# Nanobody design against Xenopus intestinal fatty acid-binding protein

Target, intestinal fatty acid-binding protein from Xenopus: MAFDGTWKVDRSENYEKFMEVMGVNIVKRKLGAHDNLKVIIQQDGNNFTVKESSTFRNIEIKFTLAQPFEYSLADGTELNGAWFLQDNQLLGTFTRKDNGKVLQTTRQIIGDELVQTYEYEGTESKRIFKRG

Starting nanobody (VHH): QVQLQESGGGLVQAGGSLRLSCAASGRTVRFIYSGWFRQAPGTEREFVAAIVSVYDIKYYADSVKGRFTISIDKAKNTVYLQMNSLKPEDTAVYYCAALGARALSRGYLYWGQGTQVTVSS

Backbone model:
Amino acid sequence: MAFDGTWKVDRSENYEKFMEVMGVNIVKRKLGAHDNLKVIIQQDGNNFTVKESSTFRNIEIKFTLAQPFEYSLADGTELNGAWFLQDNQLLGTFTRKDNGKVLQTTRQIIGDELVQTYEYEGTESKRIFKRG
Amino acid sequence: QVQLQESGGGLVQAGGSLRLSCAASGRTVRFIYSGWFRQAPGTEREFVAAIVSVYDIKYYADSVKGRFTISIDKAKNTVYLQMNSLKPEDTAVYYCAALGARALSRGYLYWGQGTQVTVSS
């Protein structure tokens, strides 16, 4: 499956500003800018297993496309949302449990890189991953 | 405060059609995800269809593709499920679900009370 494999963050665009708008404190933002994020993605039909490894934590997330699930960000923010697959692009839509504000995120393979985008309250960010 | 109410269920012969509706009421809430799930006695609730306004996409379980159509009337804040070519295995209680978004709501997954669909052979 196109997303399967080990992906290591290579570079980010506007990520510290995105974290600031999300309410992440400055200490965590500086640590997050260099979190050495690695994701291991395994897809079996509509079922995904994503293992996230970073300086903050190691977690495993399982979800089924189009089916809502709960997810906690590294800073403790709790979300409800779902992932969808369209035109070889993963499309994610999530709401924060505490205030109902929306995080939109996508994953797409462009060339040999995995590009993850984020949008929150008008702020956009990207994290680009290479196979590791 | 947010309430979802399904309607349009009933008894229908195999091959027939039904249209389910899910209306939201209560405080002003915008839904970014609306979906239909179903549950037959003794089984787990299963996904049927979803519509996602932000990406303008519709998603269907394999068992209903080509027979069911999800749609939304944004002005009425109402989600529909058109069910055609019904089969006895479609018999279940159908639930609508919505993911709320707005400054005055929590980001919760809301569920309706359910509506019974019975398809006789």

The site covers the target's strands from Asn80 to Thr106 and its loops at Leu65–Pro68 and Lys97–Asn99. Numbering is sequential along each chain, with no antibody scheme. All structures and outcomes here are computed, not measured. Each step starts from the best design so far, called the parent sequence.

Step 1. Engineered into the parent sequence, Y33F is predicted to loosen binding greatly. Tyr33 in CDR1 rests against target Pro68 and Phe84 and hydrogen-bonds to the backbone of target Ala66. Phenylalanine lacks only the hydroxyl, yet the variant cannot be placed reliably, which suggests that this bond anchors the ring.

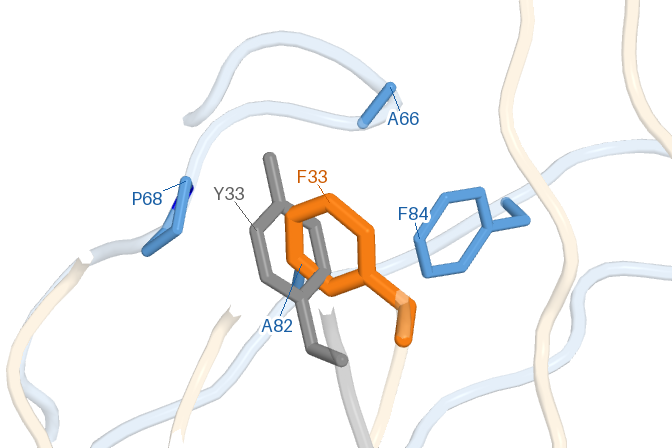
Y33F beside target Ala66, Pro68, Ala82 and Phe84, with the old side chain gray, the new one orange and target residues blue. Dashes in these pictures mark polar contacts in a single prediction; the text follows the consensus of the predictions, so the two can differ.

Step 2. Y59L, G100V and L109T together give a large predicted regression. In the parent sequence, Tyr59 covers target Leu65, Ala66 and Phe84, binder Gly100 grazes target Thr95, and Leu109 meets target Pro68. Lost hydrophobic packing may contribute, but the variant has no dependable binding geometry, and the three changes cannot be separated.

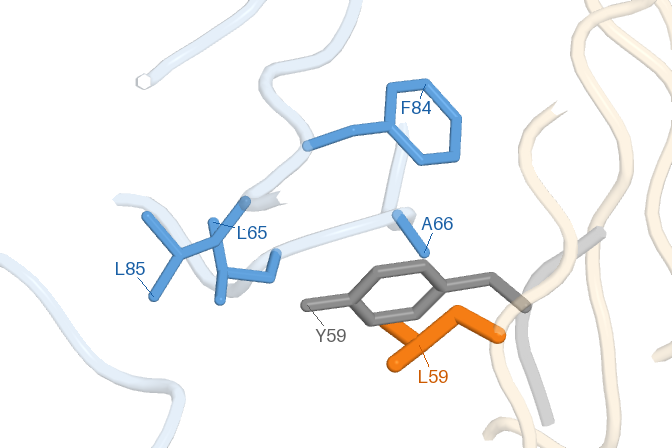
Y59L with target Leu65, Ala66, Phe84 and Leu85.

Step 3. The Y59S, L99T, G107E form is expected to grip the target far less tightly. It gives up the Tyr59 ring and shortens Leu99, which lies against target Asn80 and Thr95. It also adds a charge where the Gly107 backbone bonds to target Asn80, Thr95 and Arg96. Any of these could matter, and the new contacts are uncertain.

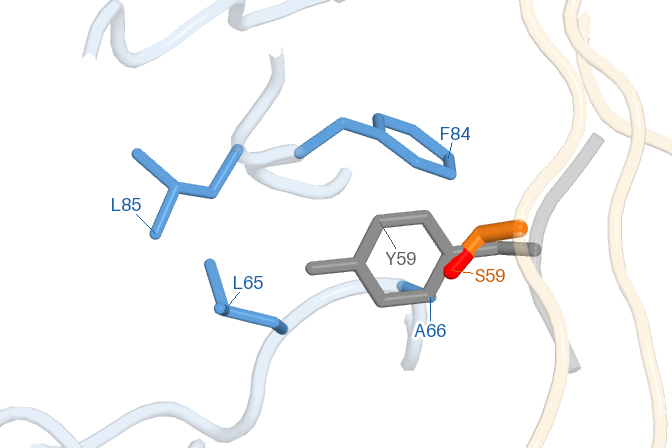
Y59S with target Leu65, Ala66, Phe84 and Leu85.

Step 4. According to the prediction, Y33L makes the binder much worse at holding the target. Leucine is hydrophobic, but it has neither a flat ring for target Pro68 and Phe84 nor a hydroxyl for Ala66. No convincing complex emerges, so hydrophobicity alone seems insufficient here.

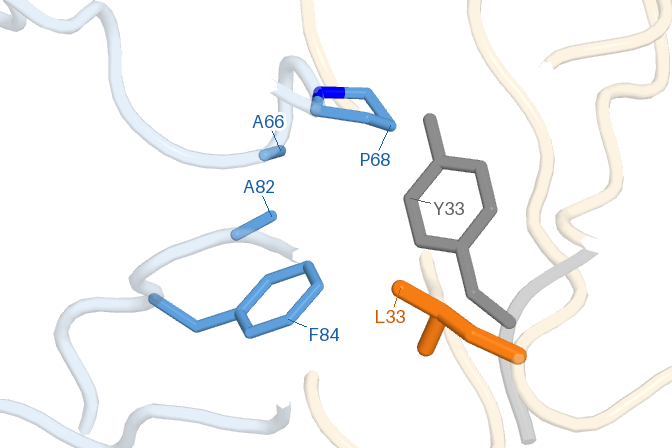
Y33L with target Ala66, Pro68, Ala82 and Phe84.

Step 5. If Y33L, G100E and G107S are introduced, binding is expected to weaken sharply. The two binder glycines sit by target Thr95, and where their replacements lie is unresolved. Y33L alone already brings a large loss, so this step says little about either glycine.

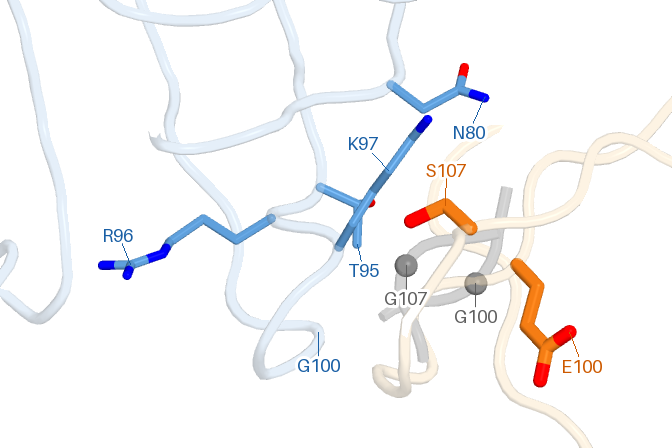
G107S and G100E with target Asn80, Thr95, Arg96, Lys97 and Gly100.

Step 6. Built into the parent sequence, R106W greatly loosens modelled binding. Arg106 in CDR3 only brushes target Arg96, Lys97, Asp98 and Gly100. Tryptophan still brushes Lys97 and Gly100, while binder Tyr33 gains packing against target Ala66. These small shifts do not explain the loss, although removing a positive charge near target Asp98 might contribute.

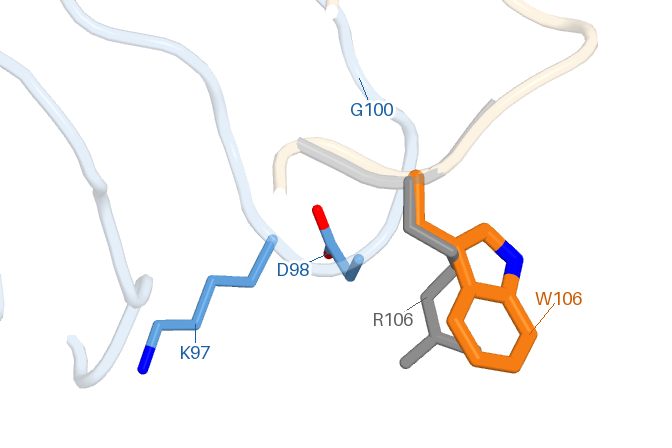
R106W with target Lys97, Asp98 and Gly100.

Step 7. Y33K is a large computed regression from the parent sequence. A flexible, charged chain replaces the ring, and the binder finds no reliable position. Lysine probably suits the nonpolar surface of target Pro68 and Phe84 poorly and fails to reproduce the bond to Ala66.

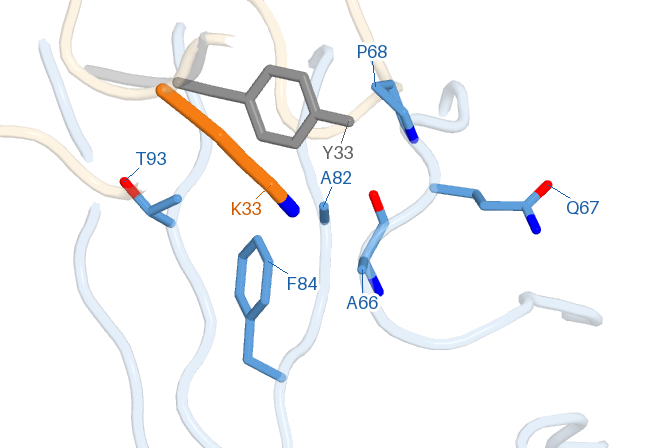
Y33K laid onto the earlier design's pose, with target Ala66, Pro68, Ala82 and Phe84.

Step 8. The Y55I form is predicted to grip the target far less tightly. Tyr55 in CDR2 lies on target Leu91 and Gly92, and hydrogen-bonds to target Gln104 and the backbones of Gly92 and Thr105. An isoleucine side chain is shorter and can make none of these bonds, a likely reason why the variant does not dock convincingly.

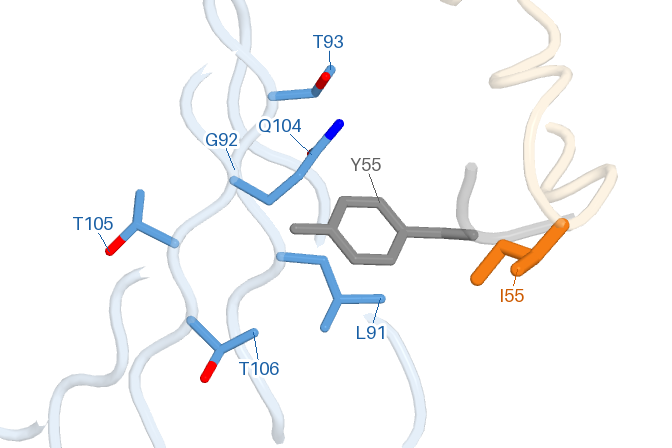
Y55I laid onto the earlier design's pose, with target Leu91, Gly92, Gln104 and Thr105.

Step 9. In the prediction, V52I, Y55L and A101G make the binder much worse at holding the target. Binder Val52 normally contacts target Phe84, and binder Ala101 skims target Thr95, Gly100 and Val102. The new arrangement is uncertain. Given step 8, losing the Tyr55 hydrogen bonds is a plausible cause, though it is not isolated here.

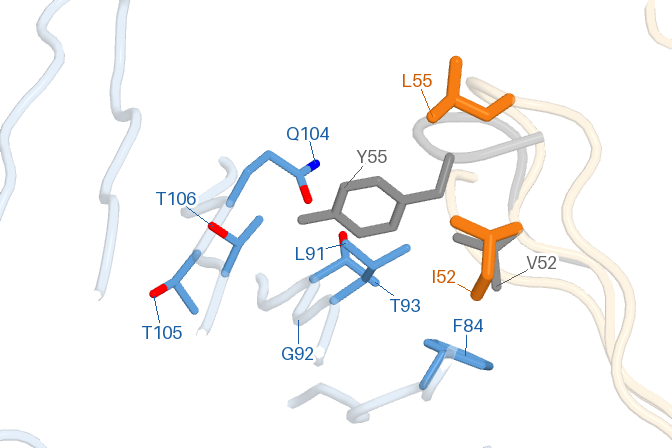
Y55L and V52I laid onto the earlier design's pose, with target Phe84, Leu91, Gly92 and Gln104.

Step 10. If Y33W, A50F and L99F are introduced, predicted binding falls steeply. All three enlarge side chains, including binder Ala50, which sits just within reach of target Ala66 and Phe84. Crowding or loss of the Tyr33 hydroxyl could be responsible, but there is no trustworthy complex to distinguish them.

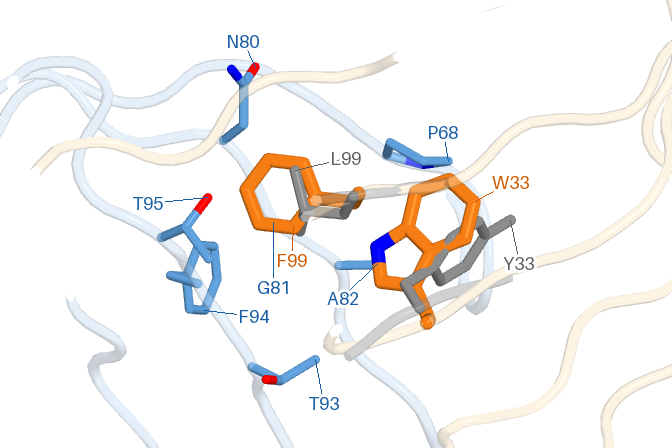
Y33W and L99F laid onto the earlier design's pose, with target Pro68, Asn80, Ala82 and Thr95.

Step 11. Engineered into the parent sequence, Y108Q loosens predicted binding. Tyr108 in CDR3 leans on target Lys97, whereas glutamine only grazes target Asn80. The neighbouring binder Gly107 also loses its backbone bond to target Arg96, so the ring may help hold this stretch of loop in place.

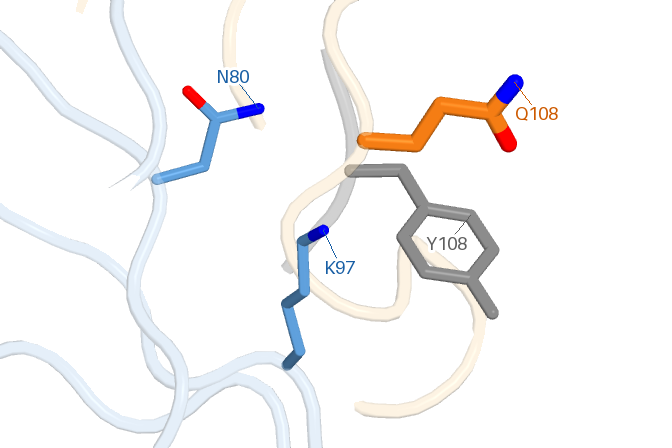
Y108Q with target Asn80 and Lys97.

Step 12. V54D is a predicted regression from the parent sequence. Val54 in CDR2 presses against target Gln104, which aspartate hardly reaches, and binder Tyr55 loses its packing against target Gly92. A charge here seems to cost local contact and unsettle the adjacent tyrosine.

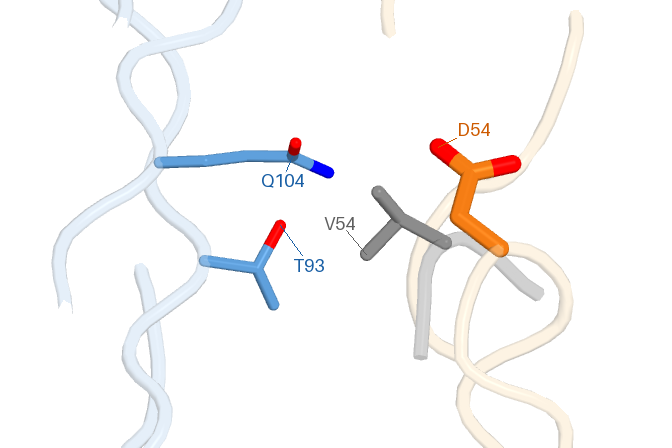
V54D with target Thr93 and Gln104.

Step 13. The I57L form is predicted to grip the target more tightly. At this CDR2 position, both isoleucine and leucine contact target Phe84 and Gln86, so the contacts do not explain the gain. Moving the branch farther from the backbone may allow a more comfortable fit. I57L is carried forward into the parent sequence.

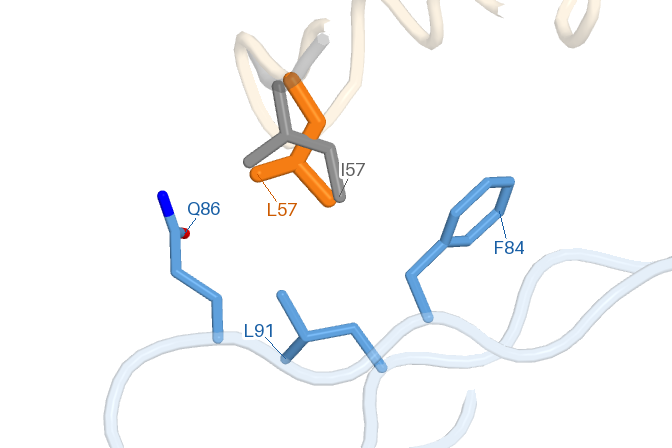
I57L with target Phe84, Gln86 and Leu91.

Step 14. According to the prediction, L104G, S105G and G107A make the binder much better at holding the target. Binder position 104 has no steady contact before or after. Binder Ser105 only skims target Asn99 and Gly100, whereas Gly105 forms a backbone-to-backbone hydrogen bond with that glycine. Binder Ala107 trades the bonds of Gly107 to target Asn80 and Arg96 for packing against Thr95 and a backbone bond with Lys97. Elsewhere, binder Tyr33 gains contact with target Ala82, and binder Tyr59 loses a bond to the backbone of target Leu85. The new glycines may let CDR3 bend closer to the target loop, but no single change can take the credit. All three join the parent sequence.

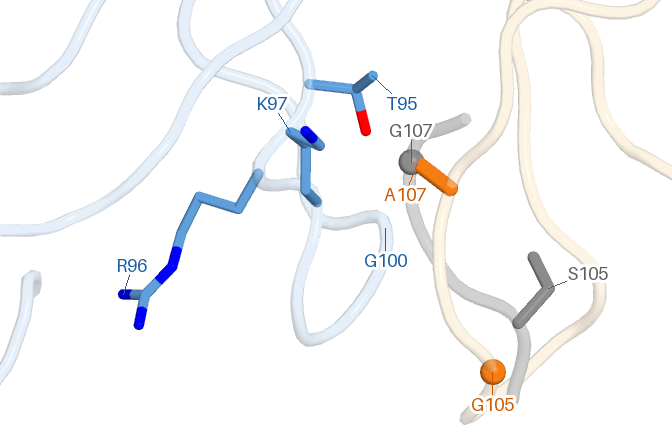
G107A and S105G with target Thr95, Arg96, Lys97 and Gly100.

Step 15. If Y33G, L57F and Y59G are introduced, binding is expected to weaken greatly. All three original residues touch target Phe84, and both tyrosines also engage target Ala66. The variant has no well-defined placement, probably because one new phenylalanine cannot make up for two missing rings and the Tyr33 hydrogen bond.

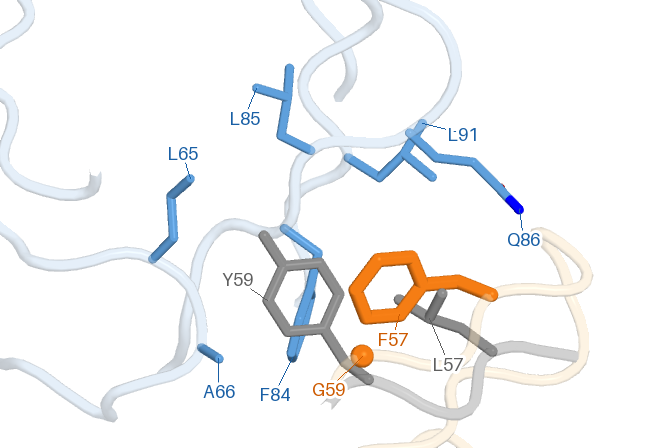
L57F and Y59G with target Leu65, Ala66, Phe84 and Gln86.

Step 16. Built into the parent sequence, L99F roughly preserves predicted binding. Binder Leu99 contacts target Asn80 and Thr95, while phenylalanine spreads across Pro68, Asn80, Gly81 and Thr93. Binder Tyr33, Phe37 and Tyr59 gain contacts, but Ile32 loses packing against target Phe94 and Thr95, as does Ala107 against Thr95. The gains and losses appear to cancel, and Leu99 stays.

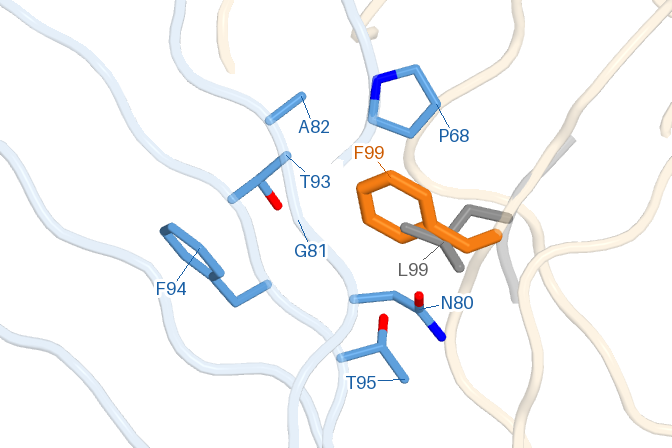
L99F with target Pro68, Asn80, Gly81, Thr93 and Thr95.

Step 17. I32H brings essentially no predicted change from the parent sequence. Ile32 in CDR1 spans target Thr93, Phe94, Thr95 and Val102. Histidine keeps Val102 and hydrogen-bonds to the backbone of target Gly100. Binder Tyr55 and Tyr59 gain packing, Tyr33 and Ala107 lose some, and Tyr55 drops its bond to target Gln104. This looks like an even exchange, and Ile32 stays.

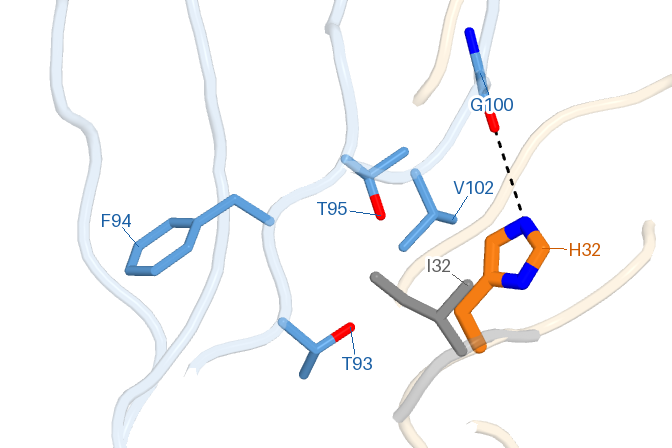
I32H with target Thr93, Phe94, Thr95, Gly100 and Val102.

The best design carries I57L, L104G, S105G and G107A. Its interface is modelled with confidence, and it is predicted to bind far better than the starting nanobody.

Final sequence: QVQLQESGGGLVQAGGSLRLSCAASGRTVRFIYSGWFRQAPGTEREFVAAIVSVYDLKYYADSVKGRFTISIDKAKNTVYLQMNSLKPEDTAVYYCAALGARAGGRAYLYWGQGTQVTVSS

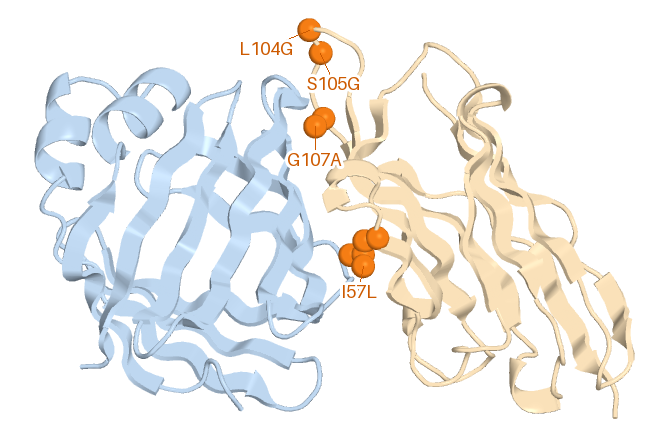
The whole final complex, with the target pale blue, the binder pale orange and side chains that differ from the start as orange spheres.

The predictions favor a binder anchored by tyrosines at positions 33 and 55, each combining ring packing with hydrogen bonding to the target backbone. Around target Phe84 they favor a hydrophobic cluster of binder Tyr33, Val52, Leu57 and Tyr59, with leucine preferred to isoleucine at 57. The case for Val52 and Tyr59 rests on contacts and combined changes only. In CDR3, the small residues Gly104, Gly105 and Ala107 are favored as a set, with backbone bonds to target Lys97 and Gly100. There is some latitude at binder position 32, which accepts isoleucine or histidine, and at 99, which accepts leucine or phenylalanine.

The predictions disfavor replacing either anchor, even with phenylalanine at 33. They also argue against aspartate for Val54, glutamine for Tyr108 and tryptophan for Arg106, a binder residue that seems to matter more than its light starting contacts suggest.